Substitutions in a nanobody designed against a DUF1311 domain-containing protein

The target is a DUF1311 domain-containing protein from Comamonadaceae.

Target sequence: MQRWVVMGLSLWLLAWGAAAQTRGDQAFTCQRAASKIDGLIEDWHAMVLEYQAEAKNPSVLQMWAEHRKGRLKTNFQKHCNRQWENHQAIFVCFSGSVTELGLALCRQVDTNPNDWQYKP

Starting nanobody, numbered sequentially along the chain: QVQLVESGGGLVQAGGSLRLSCAASESISSFFGMGWFRQAPGPEREFVATIANIRGTTYYRNSVKGRFTISRDNAKNTVYLQMNNMKPEDTAVYYCAAIRFDWENGGEEFTYWGQGTQVTVSS

This is the structural model for those sequences.
């Protein structure tokens, strides 16, 4: 992965190749997923309130609480690395999300029989 | 190019029903999720209902839960919004939306929108 950054590839080749290759990379994926989550959690939390689903979304409530304390990005990245073997598909999905609806829909890709839950 | 075409909007009296349809130009199974949003004068578009296409899970705005039902017909490439017991506050332009992730080309989310269809509920 360092070679991709240092090799001086054209911007277009770097963007296409890096996105395709590095989205499967745990370290990159967890960093990007944490950034997406931190950037969208306020809107995701608001959307969860609209669903009357707070009791069914303890992970969103916990992430929102940590965001308000400025700790979510770091804690989510640690969580993603710790849970990678169990839930990598949902983290890949989070890393590509642009909207809170996209984030919410990512739960459907989790194939682990134990549903993903955010635990710091 | 993905196209979403809404139909079924119109004028209805309070307590009445309408069914909105959203026909997609390609298989709706290729979308990660599809749904309905609405916009009344003034505020931003607001969520109404969504169906997640992998597991079929449905989500509803609180004010429409129990009155509106989202469904899909994969054979017809169509998503429906059945709206029952309609109220004047349901008056809005209703938009169909579809979300896809392009996992082979960066994995980034894309949202496609329909043109909107007007729904007016008279008292």
């Amino acid at each position: 992965m360092q070679r991709w950054v240092v090799m001086g590839l054209s911007l277009w080749l770097l963007a296409w190749g890096a996105a395709a290759q590095t989205r499967g990379d745990q370290a990159f994926t967890c960093q990007r997923a944490a950034s997406k989550i931190d950037g969208l959690i306020e809107d995701w939390h608001a959307m969860v309130l609209e669903y009357q689903a707070e009791a069914k979304n303890p992970s969103v409530l916990q992430m929102w609480a940590e965001h308000r304390k400025g700790r979510l990005k770091t804690n989510f990245q640690k969580h993603c690395n710790r849970q990678w073997e169990n839930h990598q598909a949902i983290f890949v999905c989070f890393s590509g999300s642009v909207t809170e609806l996209g984030l919410a829909l990512c739960r459907q890709v989790d194939t682990n029989p134990n549903d993903w839950q955010y635990k710091p | 190019q993905v196209q979403l075409v809404e139909s079924g909007g119109g004028l209805v009296q309070a307590g009445g029903s309408l069914r909105l349809s959203c026909a997609a130009s390609e298989s709706i199974s290729s979308f990660f999720g599809m749904g309905w949003f609405r916009q009344a004068p003034g505020p931003e578009r607001e969520f109404v209902a969504t169906i997640a296409n992998i597991r079929g899970t449905t989500y509803y705005r609180n004010s429409v839960k129990g009155r509106f039902t989202i469904s899909r017909d994969n054979a017809k490439n169509t998503v429906y919004l059945q709206m029952n017991n309609m109220k004047p506050e349901d008056t809005a332009v209703y938009y169909c939306a579809a979300i896809r992730f392009d996992w082979e080309n960066g994995g980034e989310e894309f949202t496609y929108w329909g043109q909107g269809t007007q729904v007016t509920v008279s008292s």

All structures and binding outcomes described here come from computation, and none has been measured.

Step 1 changes phenylalanine 101 to tyrosine and glutamate 108 to threonine, both in CDR3, and is predicted to be deleterious. In the starting template, nanobody Phe101 lies against target Cys93, Gly96 and Ser97, and nanobody Glu108 against target Val98. The variant has no reliable pose, so this step alone cannot show which substitution is responsible.

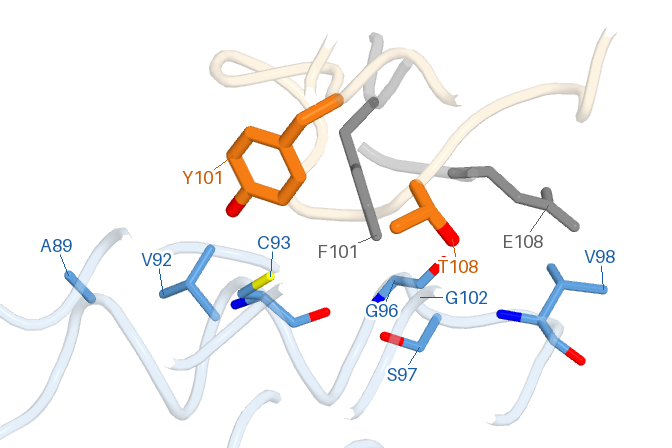
Tyr101 and Thr108 overlaid on the template pose near target Cys93, Gly96, Ser97 and Val98, with old side chains gray, new ones orange and target residues blue. In every panel, a dashed line is a polar contact in that particular model; only those that persist from model to model count as bonds in the text.

Step 2 changes only phenylalanine 101 to tyrosine, which is predicted to be beneficial. The ring keeps its packing, and the residue gains hydrogen bonds to target Ser97 and the backbone of Gly102, plausibly through its new hydroxyl. This implicates the replacement of Glu108 in step 1. Tyr101 enters the template.

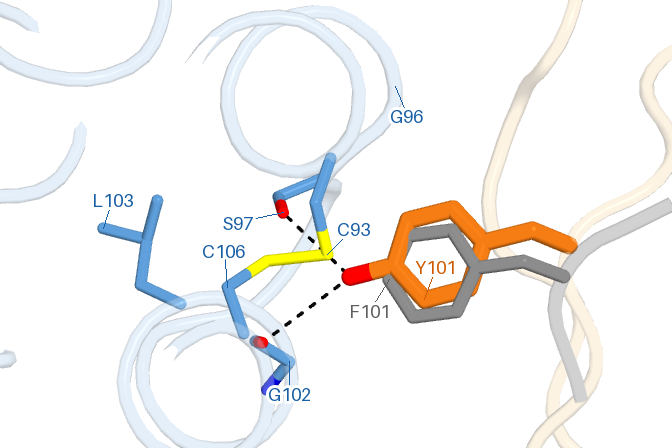
Phenylalanine 101 to tyrosine, with target Cys93, Gly96, Ser97 and Gly102.

Step 3 pairs glycine 33 to asparagine in CDR1 with isoleucine 99 to leucine in CDR3. The prediction is strongly deleterious. In the template, Gly33 grazes target Leu105 and Ile99 rests on target Leu101, both helical residues. There may be little room here for an added or reshaped side chain, but the variant's placement is too uncertain to tell.

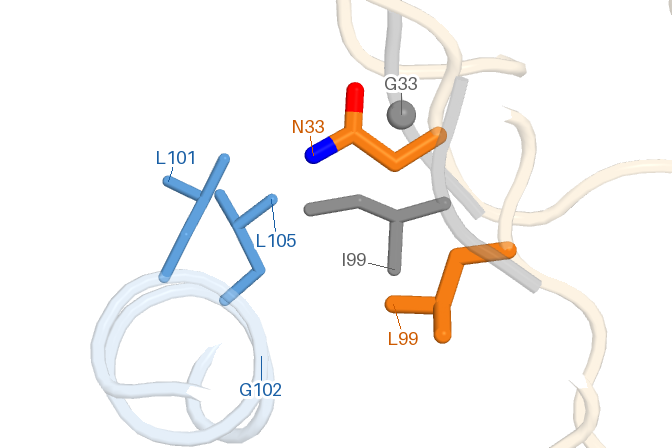
Glycine 33 to asparagine and isoleucine 99 to leucine, with target Leu101, Gly102 and Leu105.

In step 4, phenylalanine 32 to tyrosine in CDR1 and isoleucine 99 to serine are together predicted to be highly deleterious. Nanobody Phe32 covers a largely nonpolar patch formed by target Cys93, Leu105, Cys106, Gln108 and Val109. Both substitutions bring a hydroxyl to hydrophobic contacts, a possible reason why no credible complex emerges.

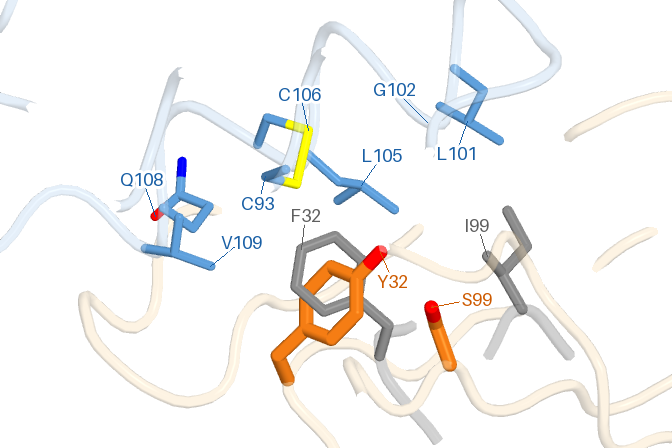
Phenylalanine 32 to tyrosine and isoleucine 99 to serine, with target Cys93, Leu101, Leu105 and Val109.

Step 5 alters CDR3 with tryptophan 103 to glutamate, glutamate 108 to arginine and glutamate 109 to threonine, for a strongly deleterious predicted effect. In this template Trp103 has no persistent contact, but Glu108 forms a salt bridge with target Arg32. Glu109 pairs its backbone with target Gly96, lies along the Ser97 to Thr99 loop and hydrogen bonds to Val98 and Thr99. The new pose is unreliable; charge reversal beside Arg32 and a shorter side chain along the loop could each contribute.

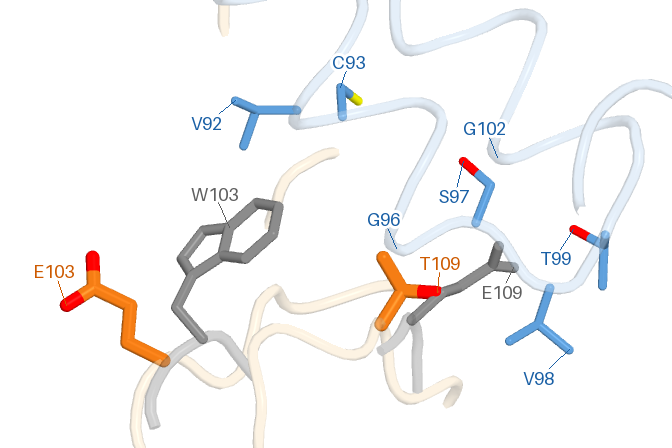
Thr109 and Glu103 overlaid on the template pose near target Val92, Cys93 and Gly96 to Thr99.

Step 6, tyrosine 59 to isoleucine in CDR2 with glutamate 104 to arginine in CDR3, is predicted to be beneficial. Ile59 meets target Tyr51 as the tyrosine did, and neither residue at position 104 holds a steady contact. The contacts therefore leave the gain unexplained. Both substitutions are carried forward.

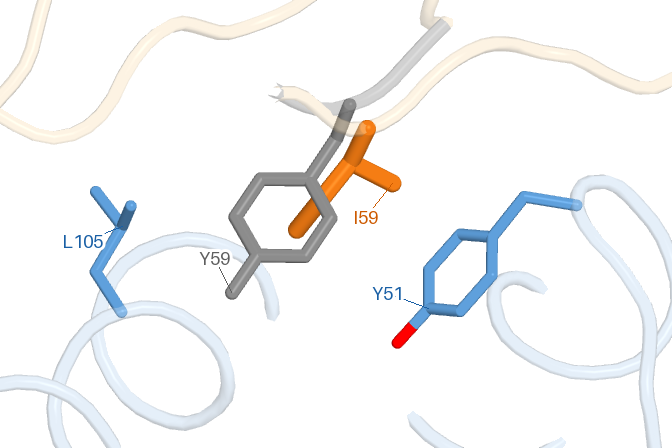
Tyrosine 59 to isoleucine, with target Tyr51 and Leu105.

Step 7 combines glycine 33 to alanine with isoleucine 99 to valine and is predicted to be severely deleterious. One methyl group is added beside target Leu105 and one removed beside target Leu101, and the pose is no longer dependable. Together with step 3, this suggests a close fit for at least one of the two positions.

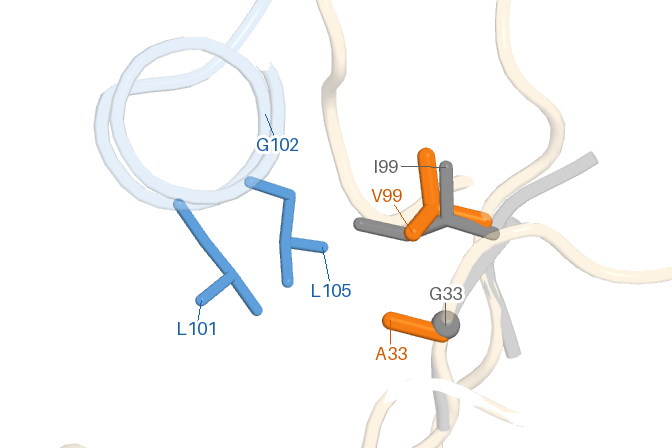
Ala33 and Val99 overlaid on the template pose near target Leu101, Gly102 and Leu105.

For step 8, tryptophan 103 to phenylalanine and arginine 104 to serine, the predicted effect is neutral. Trp103 in this template touches target Ala89, Val92, Cys93 and Val109, whereas Phe103 is modelled against Trp12, Ala15 and Trp16, near the target's N-terminus. Position 104 still has no regular partner, and nanobody Glu108 loses a salt bridge to target Lys36. The new packing may offset the losses, though so complete a change of partners warrants caution. The template is unchanged.

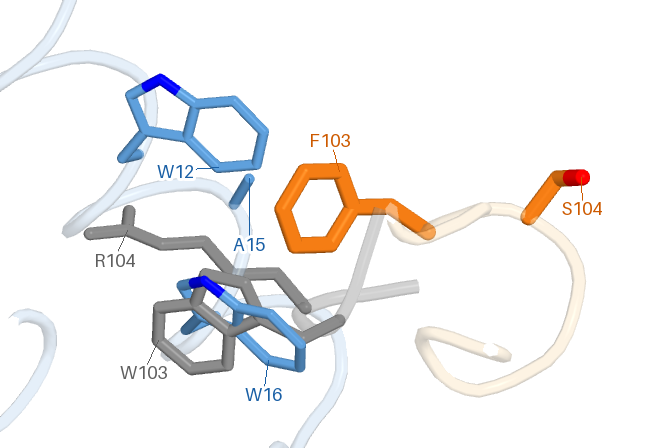
Tryptophan 103 to phenylalanine and arginine 104 to serine, with the earlier nanobody overlaid on the new pose near target Trp12, Ala15 and Trp16.

Step 9 makes the single substitution phenylalanine 32 to tyrosine, predicted to be strongly deleterious. The template ring sits on target Cys93, Leu105, Gln108 and Val109, while the variant cannot be placed with confidence. One hydroxyl is thus enough, probably because the patch lacks either room or a polar partner for it. This substitution could also account for step 4.

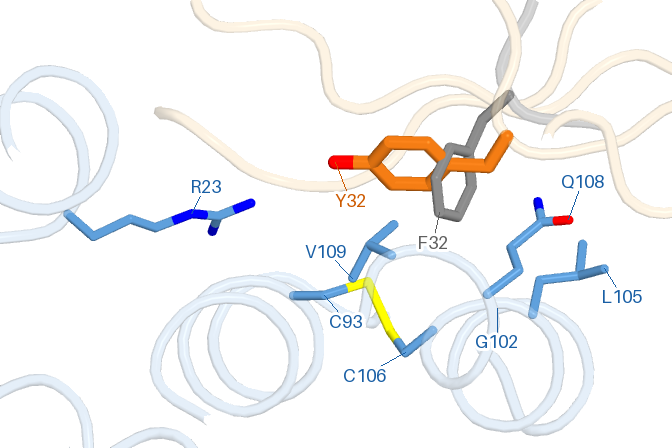
Phenylalanine 32 to tyrosine, with target Cys93, Leu105, Cys106, Gln108 and Val109.

Step 10 changes isoleucine 59 to leucine and isoleucine 99 to threonine. A large deleterious effect is predicted. The original residues contact target Tyr51 and Leu101, respectively, and the variant yields no trustworthy pose. Threonine is smaller and more polar than isoleucine and may suit a leucine neighbour poorly, but an effect of Leu59 cannot be excluded.

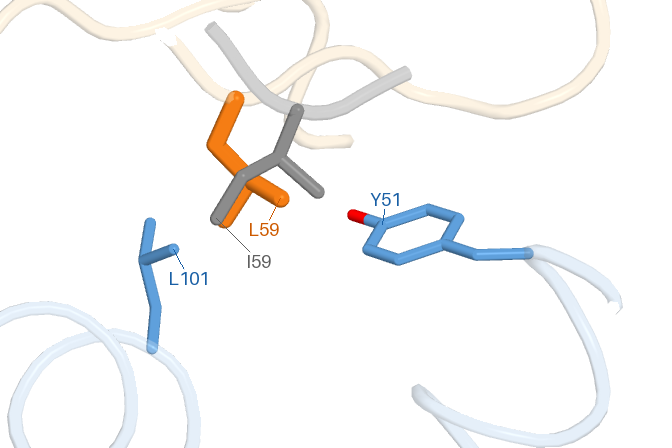
Isoleucine 59 to leucine, with target Tyr51 and Leu101.

In step 11, CDR2 receives alanine 52 to glutamate, isoleucine 54 to glutamate and isoleucine 59 to leucine, a set predicted to be highly deleterious. In the template, Ala52 lightly touches target Leu105 and Gln108, while Ile54 packs against Gln108 and hydrogen bonds to it through the backbone. Placing charges against this uncharged stretch of helix would be costly, although without a firm pose this remains conjecture.

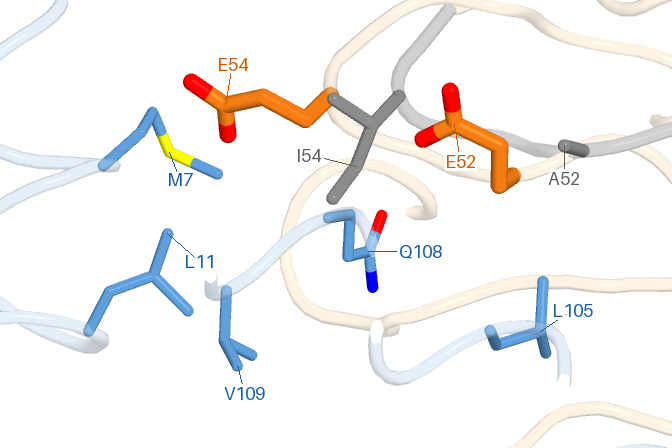
Alanine 52 and isoleucine 54 to glutamate, with target Leu105, Gln108 and Val109.

Step 12 introduces asparagine 53 to glutamate in CDR2 and isoleucine 99 to proline, and the pair is predicted to be severely deleterious. Asn53 makes a backbone hydrogen bond to target Gln108 in the template; the variant's contacts cannot be established. Proline may distort the base of CDR3, beside target Leu101, and glutamate adds a charge near Gln108.

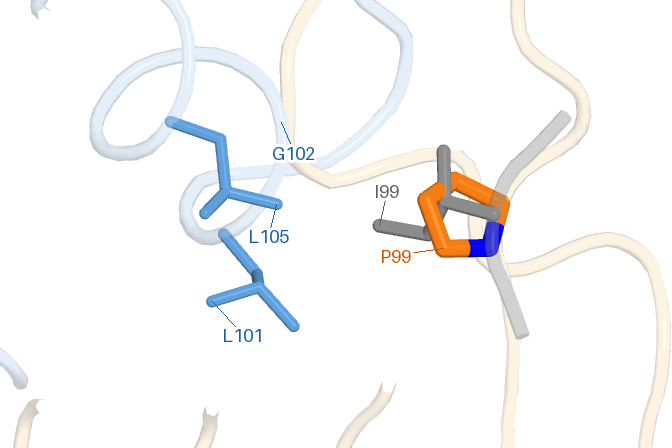
Pro99 overlaid on the template pose near target Leu101, Gly102 and Leu105.

Step 13 changes threonine 57 to isoleucine in CDR2, with tyrosine 101 to leucine and threonine 111 to tryptophan in CDR3. The combination is predicted to be beneficial. Neither threonine had a lasting contact, whereas Ile57 reaches target Arg107 and Gln108, and Trp111 reaches target Leu101. Framework Phe47 also meets that leucine, as nanobody Phe37 and Ile99 lose touch with it. At nanobody position 101, leucine keeps the packing on target Cys93 but gives up the tyrosine's hydrogen bonds, here to the backbones of Cys93 and Gly96. Wider hydrophobic coverage plausibly outweighs the losses, and all three substitutions join the template.

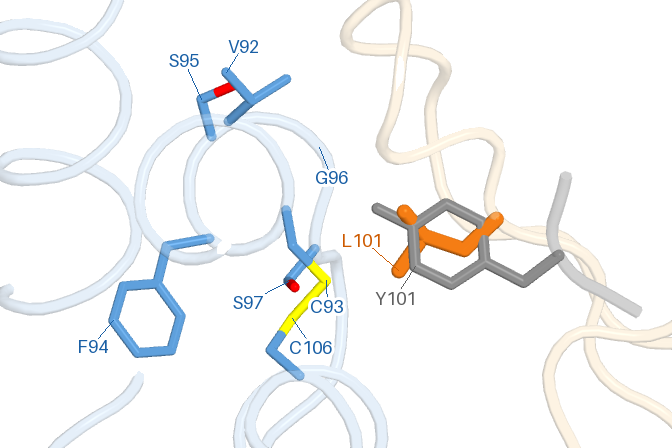
Tyrosine 101 to leucine, with target Cys93, Gly96, Ser97 and Cys106.

Step 14, phenylalanine 32 to valine with glutamate 108 to proline, has a deleterious predicted effect. Val32 retains target Leu105 and the backbone hydrogen bond to Gln108 but no longer reaches Cys93, Cys106 or Val109. Pro108 only brushes target Gly96, and the glutamate's salt bridges to Arg32 and Lys36 disappear. Nanobody Ile57 also leaves target Arg107. Gains elsewhere, including a salt bridge from nanobody Arg55 to target Asp115, apparently do not compensate.

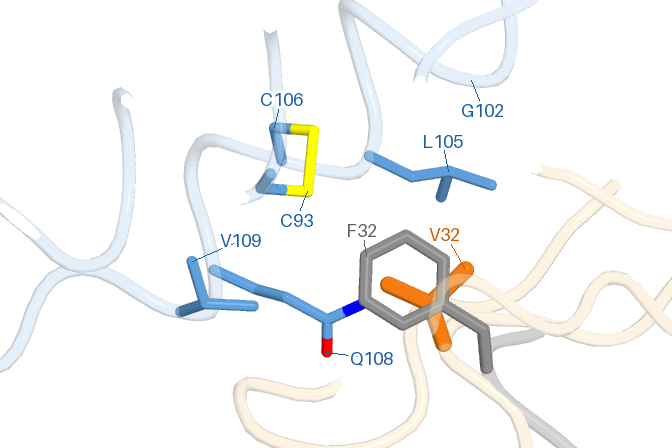
Phenylalanine 32 to valine, with target Cys93, Leu105, Cys106, Gln108 and Val109.

Step 15 comprises asparagine 53 to aspartate, isoleucine 54 to phenylalanine and leucine 101 to isoleucine, and is predicted to be strongly deleterious. The first two nanobody positions hold target Gln108 through their backbones, and the third rests on target Cys93. Added charge, added bulk or altered branching could disturb these contacts, but the poorly defined pose does not distinguish among them.

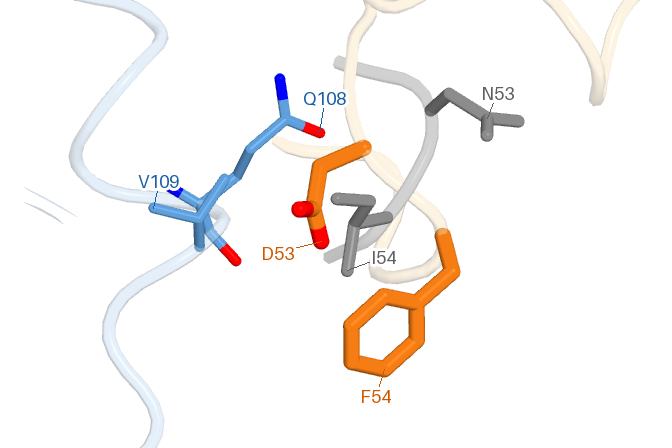
Asp53 and Phe54 overlaid on the template pose near target Gln108 and Val109.

Step 16 makes two CDR2 substitutions, threonine 50 to leucine and isoleucine 54 to methionine, which together are predicted to be beneficial. Thr50 touched only target Leu101, while the larger, nonpolar Leu50 also reaches Leu105. Met54 preserves the packing and backbone hydrogen bond at target Gln108. Nanobody Phe37 regains target Leu101 and Glu108 meets Val98, while Asn62 loses its packing on Tyr51. Fuller burial of the two target leucines is a reasonable explanation, though neither substitution is tested alone. Both are kept.

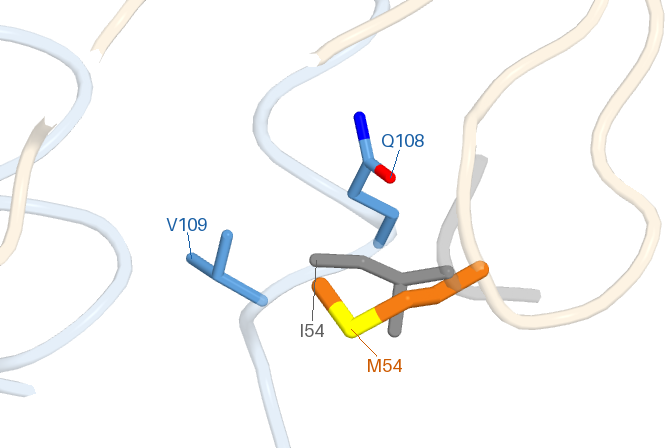
Isoleucine 54 to methionine, with target Gln108 and Val109.

Step 17 joins phenylalanine 32 to isoleucine with asparagine 53 to aspartate, and the predicted result is highly deleterious. Both positions keep their backbone hydrogen bonds to target Gln108, but Ile32 loses the ring's contacts with Cys93, Cys106 and Val109, and nanobody Ala52 no longer packs against Gln108. As in step 14, an aliphatic residue seems unable to span the patch, and the charge of Asp53 may add to the cost.

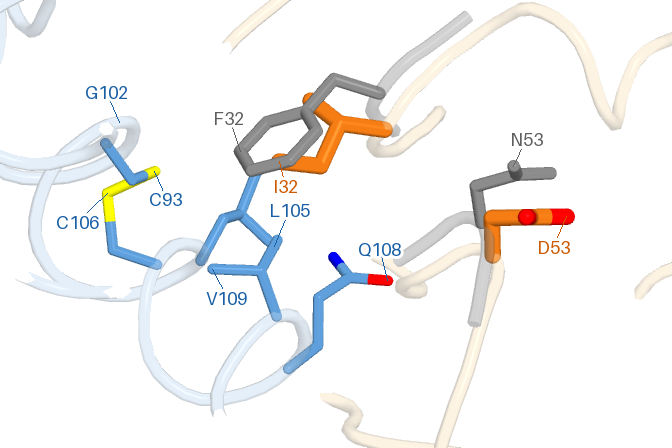
Phenylalanine 32 to isoleucine and asparagine 53 to aspartate, with target Cys93, Leu105, Gln108 and Val109.

The best design is the template from step 16, carrying Leu50, Met54, Ile57, Ile59, Leu101, Arg104 and Trp111. It is predicted to be a large improvement on the starting nanobody, and its interface is modelled with confidence.

Final sequence: QVQLVESGGGLVQAGGSLRLSCAASESISSFFGMGWFRQAPGPEREFVALIANMRGITIYRNSVKGRFTISRDNAKNTVYLQMNNMKPEDTAVYYCAAIRLDWRNGGEEFWYWGQGTQVTVSS

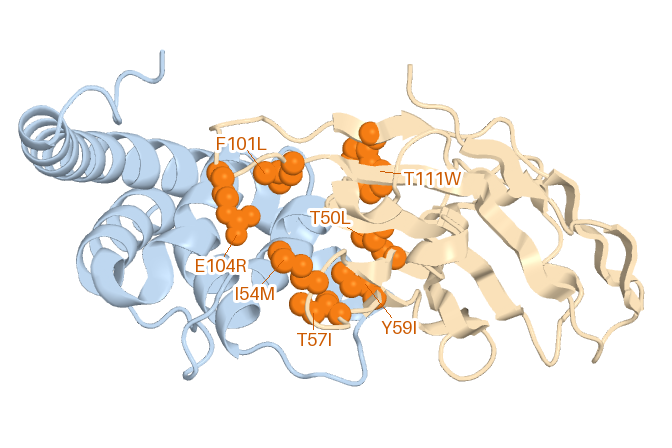
The final complex, with the target pale blue, the nanobody pale orange and side chains that differ from the start as orange spheres.

The predictions favor a binder that covers the target's helical surface around Cys93 and from Leu101 to Val109 with nonpolar side chains. The clearest preference is for phenylalanine at nanobody position 32: tyrosine alone is strongly deleterious, and valine and isoleucine cover less of the patch. Nanobody Phe37, Phe47, Leu50 and Trp111 surround target Leu101, while Leu101 and Trp103 of the nanobody lie on target Cys93. In CDR2, Met54 and Ile57 pack against target Gln108, which also takes backbone hydrogen bonds from positions 32, 53 and 54.

Around this core, the predictions favor keeping nanobody Glu108 opposite target Arg32 and Lys36, Glu109 along target Gly96 to Thr99, and framework Arg61 and Asn62 at target Glu50. Nanobody positions 103 and 104 appear more tolerant. Replacing Glu108, placing acidic residues at positions 52 to 54, and changing Gly33 or Ile99 are all disfavored, although each of these is seen only alongside other substitutions.